Substitutions in a minibinder against a Plasmodiidae thioredoxin-like protein

The target was a thioredoxin-like protein from Plasmodiidae: MKRTDDKIYVDINNEEEYKNLFDDKNDILYIIDIYTRWCGPCIFTFEMINKIYKNNLIFSENVKLFSICAQTVSSLKNYDNNCKPFYIILKNGEIIQQIQGCNIPLIFSFIDEHLMNKKIN

The starting binder was: GKERDKIIEKILDAMEKEVIKKLKDKKLTPKERDILEIIKELLRAIMTAMKLYREKKIKSKKLYMLLYNTLVEELAEKIKEYEEEVAKN

In silico complex, binder last:
């Protein structure tokens, strides 16, 4: 049972907040769901991530999930791909990967690599 | 092992082809179509997870098994939802 205020991702509401994510040098893996205004966010991927990593402290300390409307970001405002999900994988100000579509296993491969590196270190 | 994975992938691929065939039916209700689209994506996600584990792009066996089992559980739930929806009509 979920509480109504237990949100698994953070909404980014404007271009300044989006750009601020790129200033973070905290070695936390950011997964950003970029959605189009007329479709809204696709939360299925984040729900699957939350289901798998529920109560995993290493995950909760080292991965953060965000969503943002593409039309609020000048570099992304022309994105329109038939309401298919689009993700940016970001760490320490660097885009590691851009993933189009509901490619949950590929997203998990980046999470897995990141968390394995944290266990070693 | 390897032989079981090949059999599973063939079954999943056959299921995906059957779902694609069902999606061509013009008599589907919007709700039936929505559930079938989700089933199709889950089947593709399971096969992709198997591929990425085989290619060592998902390295943790524990993570792979959690991902695999969660996707299979979701698939089973969506198939049940589809069957219930069809039974209403």

Every structure and binding outcome here came from computation, and none was measured.

1. The starting binder served as the first parent, and next to it the p.Leu63Tyr design was predicted to bind worse. Leu63, on binder helix 3, had rested against target Tyr53, Phe108 and Asp112. The variant could not be placed reliably, so it is only an inference that the larger, polar-tipped ring fitted that space poorly.

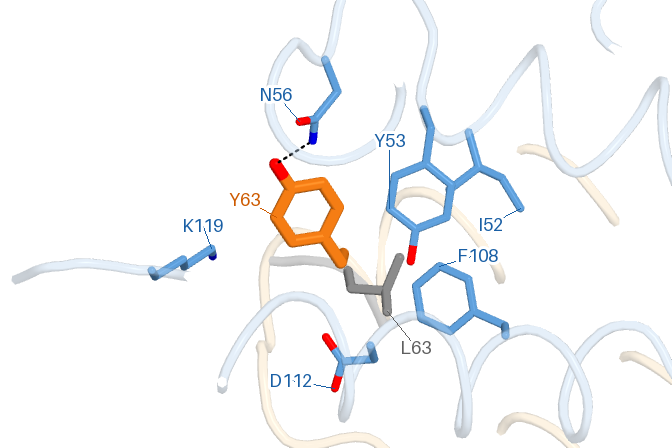
p.Leu63Tyr near target Tyr53, Phe108 and Asp112, with the old side chain gray, the new one orange and target residues blue. Throughout, dashed lines are the polar contacts of just the one model drawn; the description keeps to bonds found in a majority of the models.

2. Against the parent, p.Lys57Gln with p.Leu63Phe likely lost on predicted binding. Position 57, in the loop between binder helices 2 and 3, only grazed the target with either residue. Phe63 kept target Phe108 and Asp112 but lost Tyr53, while binder Ile58 left target Ser109 and binder Ile38 reached target Phe44. A ring at 63 was again the suspect, though neither substitution was isolated.

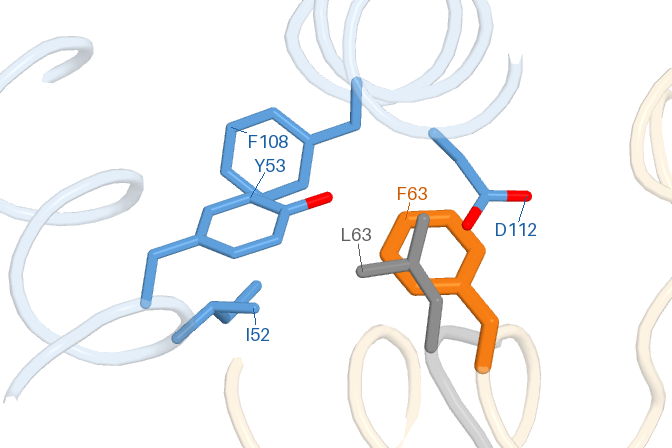
p.Leu63Phe beside target Ile52, Tyr53, Phe108 and Asp112.

3. Honestly, the p.Glu32Ile design looked like a wash in the prediction. Neither glutamate nor isoleucine at this helix 2 position made a lasting contact with the target, which probably explains why trading a charge for a hydrophobic group mattered so little. The parent stayed.

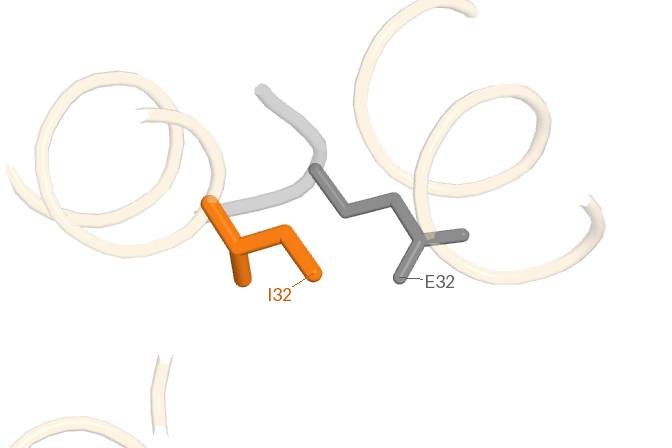
p.Glu32Ile, with no target residue close enough to draw.

4. With p.Glu74Arg, the modelled binder appeared to bind less tightly. Glu74, on helix 3, had lain against target Met48 and formed a salt bridge with target Lys51. Arg74 lay against target Phe44 instead, binder Glu73 took over the salt bridge, and binder Thr70 lost target Ile52. A positive charge near the target's lysine plausibly pushed the side chain away from Met48.

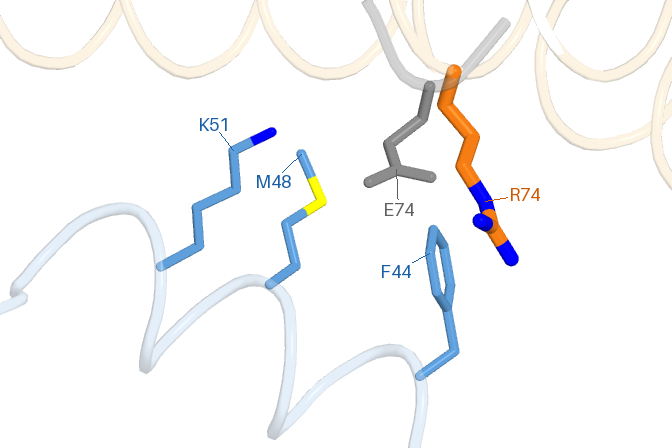
p.Glu74Arg with target Phe44, Met48 and Lys51.

5. With p.Thr48Leu, the binder was predicted to hold the target just as firmly. Both side chains reached from helix 2 to target Pro105. The extra hydrophobic bulk found no new partner, which may be why it bought nothing, and the parent kept its threonine.

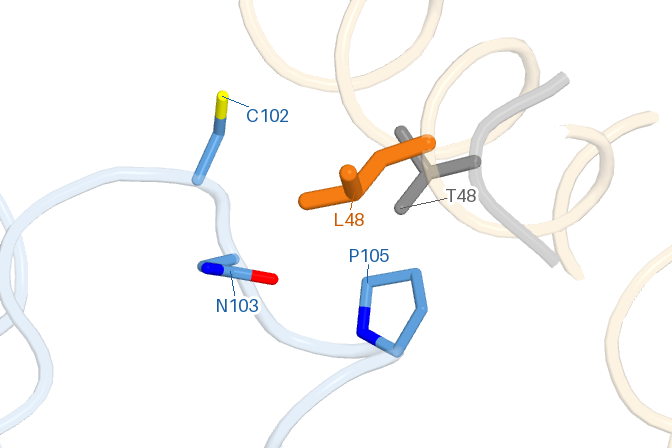
p.Thr48Leu near target Cys102, Asn103 and Pro105.

6. Swapping in p.Leu52Ile left computed binding about where the parent's was. Binder position 52, on helix 2, covered target Pro105 and Leu106 with either isomer. This patch seemed to accept a nonpolar side chain of that size wherever it branched. The substitution was not carried forward.

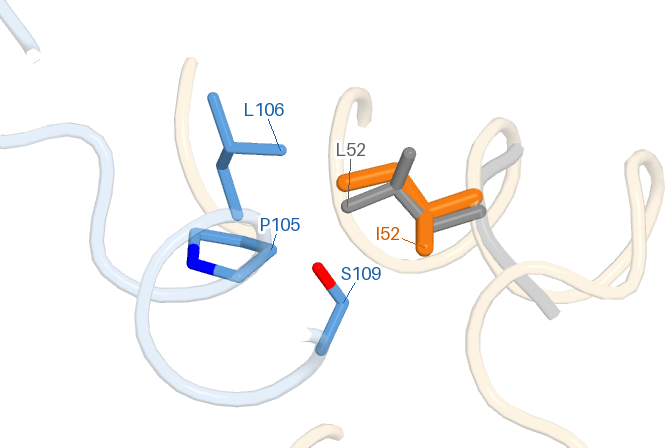
p.Leu52Ile against target Pro105, Leu106 and Ser109.

7. Next to the parent, the design with p.Leu71Tyr and p.Glu74Gln was predicted to bind worse. Both helix 3 positions stayed on target Met48, and Tyr71 also reached target Ile104, but neutral Gln74 lacked the salt bridge to target Lys51. Binder Ile38 and Leu66 picked up target Phe44 and Asn55, respectively, while binder Thr70 lost target Ile52. The cost could have come from a hydroxyl in nonpolar surroundings, the missing charge, or both.

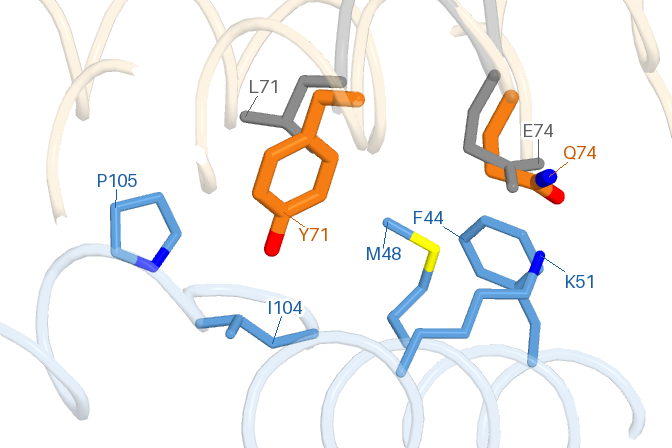
p.Leu71Tyr and p.Glu74Gln with target Phe44, Met48, Lys51, Ile104 and Pro105.

8. Against the parent, p.Leu67Asp lost heavily on predicted binding. Leu67, on helix 3, had nestled among target Ile52, Pro105 and Phe108, and the variant had no dependable bound arrangement. Burying a carboxylate among such hydrophobic residues strips away its water without offering a compensating partner, which was the probable problem.

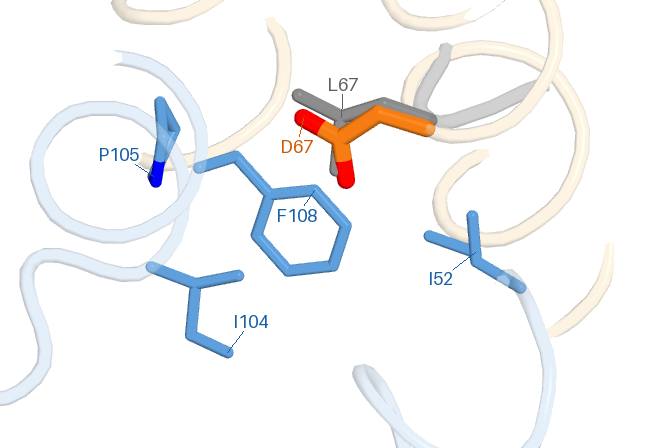
p.Leu67Asp laid onto the parent's pose, among target Ile52, Ile104, Pro105 and Phe108.

9. The p.Glu74Leu design looked like a wash by computation and was not kept. Leu74 stayed against target Met48, although the salt bridge to target Lys51 vanished and binder Thr70 lost target Ile52. Either that bridge was worth little or leucine's nonpolar contact made up for it. This suggested that the trouble with arginine in design 4 went beyond removing the acid.

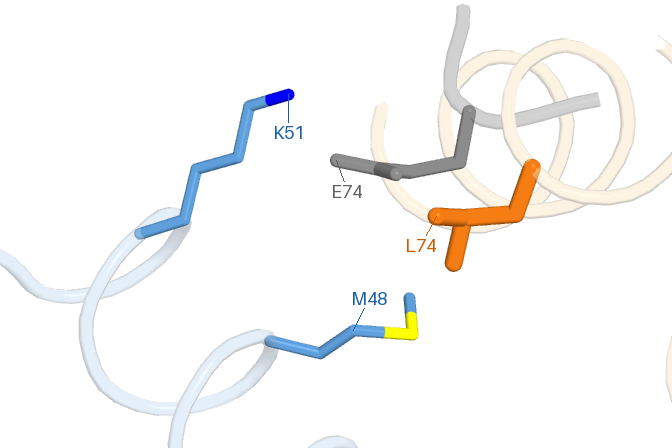
p.Glu74Leu beside target Met48 and Lys51.

10. With p.Leu43Tyr and p.Ser60Pro, the modelled binder appeared to bind just as tightly. Position 43, on helix 2, had no persistent target contact before or after. In the loop, Ser60's backbone hydrogen bond to target Asp112 gave way to simple packing, consistent with proline having no amide hydrogen. Binder Leu63 lost target Phe108 and binder Ile38 gained target Phe44, so gains may have offset losses. The parent remained.

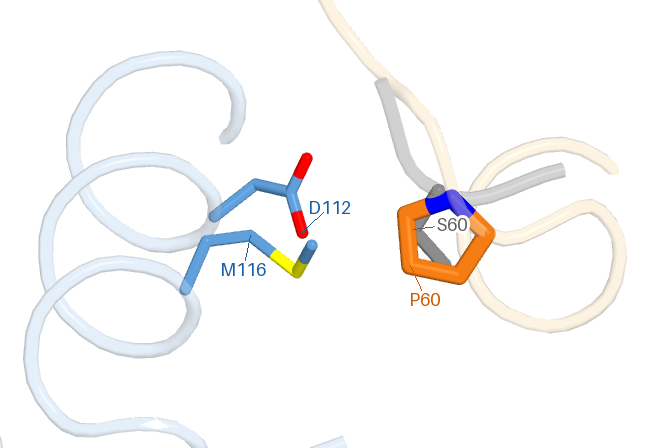
p.Ser60Pro next to target Asp112 and Met116.

11. With p.Leu63Phe and p.Thr70Met, the binder was predicted to hold the target far less firmly. On helix 3, Leu63 had met target Tyr53, Phe108 and Asp112, and Thr70 had met target Met48, Lys51 and Ile52. No trustworthy pose emerged. Enlarging both residues may have crowded this helix face, but the blame could not be divided between them.

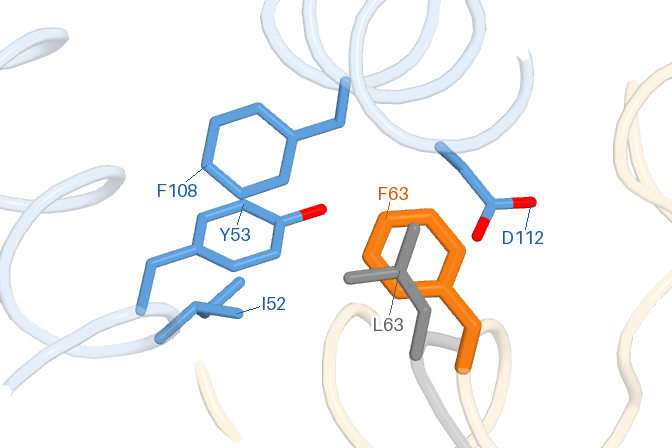
p.Leu63Phe with target Ile52, Tyr53, Phe108 and Asp112.

12. Swapping in p.Leu42Asp and p.Leu71Val gave a weaker predicted binder. Leu42 on helix 2 had covered target Phe44, and Leu71 on helix 3 had covered target Met48. The variant's placement was too uncertain to read contacts from. A charge facing an aromatic ring and a shorter reach toward methionine were both plausible costs.

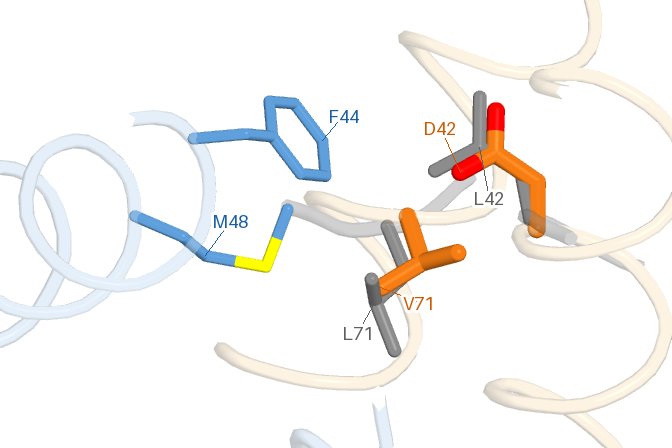
p.Leu42Asp and p.Leu71Val near target Phe44 and Met48.

13. Next to the parent, the design with p.Ala45Ser and p.Leu52Ser was computed to bind far worse. Both original helix 2 residues had touched target Pro105, with binder Leu52 also covering target Leu106. The variant did not dock convincingly. Small polar serines probably left this hydrophobic patch poorly covered, though neither was tested alone.

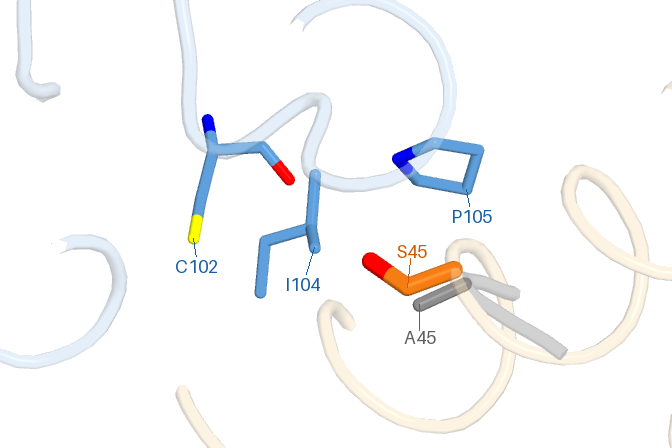
p.Ala45Ser by target Cys102, Ile104 and Pro105.

14. Against the parent, p.Leu71Val alone likely lost on predicted binding. Leucine had sat snugly against target Met48, whereas valine, a carbon shorter, only brushed it. Reach therefore seemed to matter at position 71. Since this substitution was enough to cause a loss, design 12 could not establish that Asp42 was harmful.

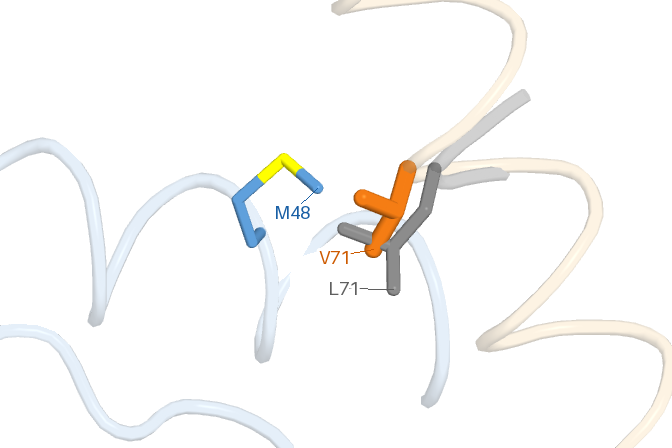
p.Leu71Val and target Met48.

15. Honestly, the p.Lys57Ser design looked like an improvement in the prediction. Lys57 in the loop had skimmed target Ser109, and Ser57 only skimmed target Met116. Elsewhere, binder Ile38 gained target Pro41 and Phe44, and binder Leu52 gained target Ser109. Binder Ile58, Leu63 and Thr70 lost target Ser109, Phe108 and Met48, respectively. These mixed changes did not clearly explain the result. This design became the parent.

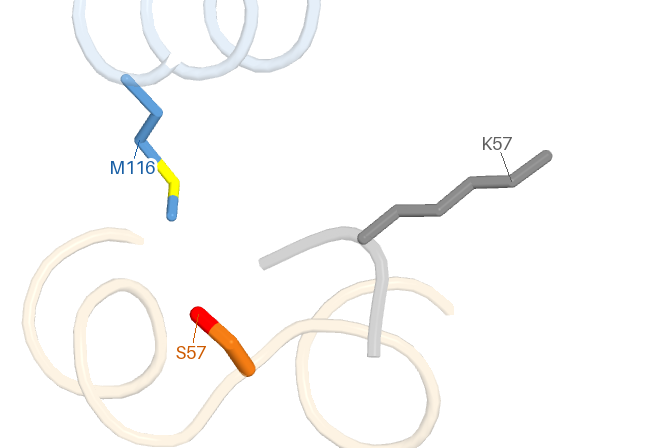
p.Lys57Ser near target Met116, with the old binder laid onto the new pose.

16. With p.Ala45Asn and p.Lys59Arg, the modelled binder appeared to bind more tightly than the Ser57 parent. Asn45 kept alanine's contact with target Pro105 and added hydrogen bonds to the backbone of target Cys102 and Ile104, a job suited to an amide that can both donate and accept. In the loop, Lys59 had lacked a stable contact in this parent, whereas Arg59 made a backbone hydrogen bond to target Asp112 and a salt bridge with target Glu113. The pose shifted, restoring the contacts lost in design 15 but taking binder Ile38 off target Pro41 and Phe44, and binder Glu41 off target Cys102. Either substitution could have driven the gain, and both were carried forward.

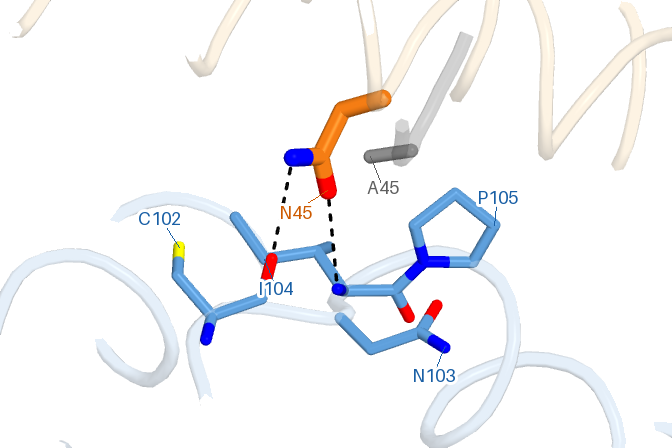
p.Ala45Asn alongside target Cys102, Asn103, Ile104 and Pro105.

17. With p.Leu71Phe, the binder was predicted to hold the target more firmly than its parent, design 16. Leucine had reached only target Met48, while phenylalanine also met target Ile52, Ile104 and Pro105. Binder Ile38 and Glu41 regained target Phe44 and Cys102, and binder Thr70 moved from target Met48 to Ile52. Binder Leu67 and Glu74 lost target Pro105 and Phe44, respectively. The ring seemed to fill a hydrophobic hollow better than leucine or valine. Tyrosine in design 7 was no clean comparison, since it came with another substitution and a different parent. Phe71 joined the parent.

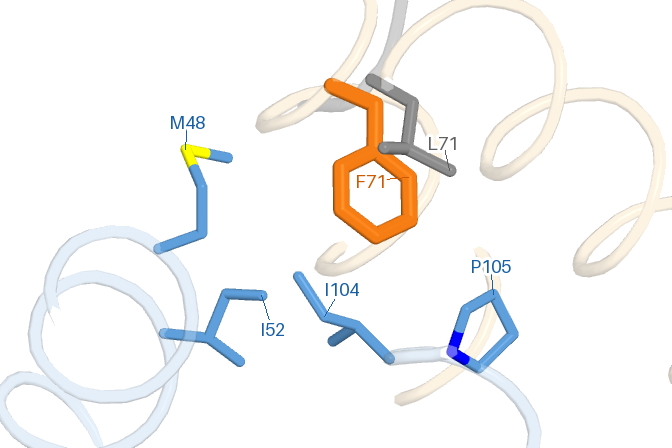
p.Leu71Phe among target Met48, Ile52, Ile104 and Pro105.

18. Swapping in p.Arg59Ser gave a far weaker predicted binder. Arg59's backbone hydrogen bond to target Asp112 disappeared, and Ser59 found no lasting partner. Binder Ser60 lost its own bond to that aspartate, and binder Ile58 left target Ser109. In the shifted pose, binder Glu41 moved from target Cys102 to Phe44, while binder Asn45 and Met65 gained packing against target Ile104 and Phe108, respectively. Serine has the same backbone groups as arginine, so the long side chain may have helped position the loop. The parent kept Arg59.

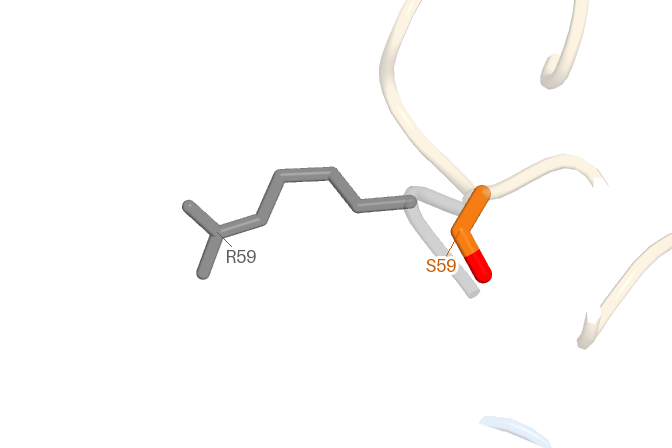
p.Arg59Ser, with the old binder laid onto the new pose and no target residue close enough to draw.

19. Next to the parent, the design with p.Leu42Arg and p.Ser60Thr was predicted to bind far worse. Arg42 still touched target Phe44, but binder Ile38 no longer did. Thr60 leaned on target Asp112 and Met116, yet the backbone hydrogen bonds from binder positions 59 and 60 to Asp112 were gone, as was binder Ile58's contact with target Ser109. Binder Leu63, Tyr64 and Leu67 gained target Ile52, Ser109 and Pro105, respectively. A branched residue may have distorted the loop, or a charge may have suited the Phe44 patch poorly. Neither substitution was kept.

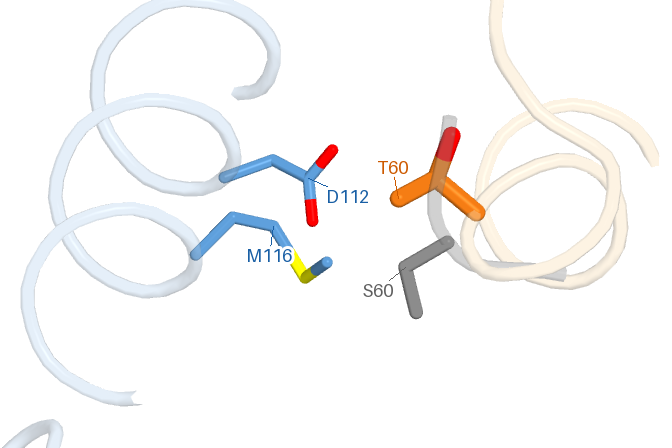
p.Ser60Thr beside target Asp112 and Met116.

The best overall was design 17, which carried p.Ala45Asn, p.Lys57Ser, p.Lys59Arg and p.Leu71Phe and was predicted to bind far better than the start: GKERDKIIEKILDAMEKEVIKKLKDKKLTPKERDILEIIKELLRNIMTAMKLYREKSIRSKKLYMLLYNTFVEELAEKIKEYEEEVAKN

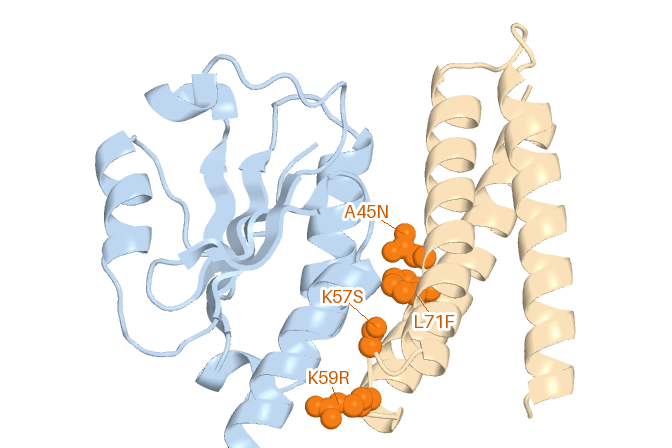
The whole final complex, with the target pale blue, the binder pale orange and side chains that differ from the start as orange spheres.

The predictions favored a hydrophobic helix 3 face over target Met48, Ile52, Ile104, Pro105 and Phe108, with leucines at binder positions 63 and 67, threonine at 70 and phenylalanine at 71. At binder position 74, either glutamate paired with target Lys51 or leucine against target Met48 served. On helix 2, binder Ile38 and Leu42 covered target Phe44, and binder positions 45, 48, 49 and 52 surrounded target Pro105. Leucine at 48 and isoleucine at 52 were tolerated there without a gain.

Around that core, the predictions favored binder Asn45, bonded to the backbone of target Cys102 and Ile104, together with binder Arg59. In the best design, the loop presented the backbone of Arg59 and Ser60 to target Asp112. Serine was preferred to lysine at binder position 57, for unclear reasons.

In the binder, the predictions argued against aspartate at 67, tyrosine at 63, valine at 71, arginine at 74 and serine at 59. Less certainly, because they came only in pairs, they also disfavored phenylalanine at 63, methionine at 70, a charge at 42, threonine at 60, serines at 45 and 52, and tyrosine at 71 combined with glutamine at 74.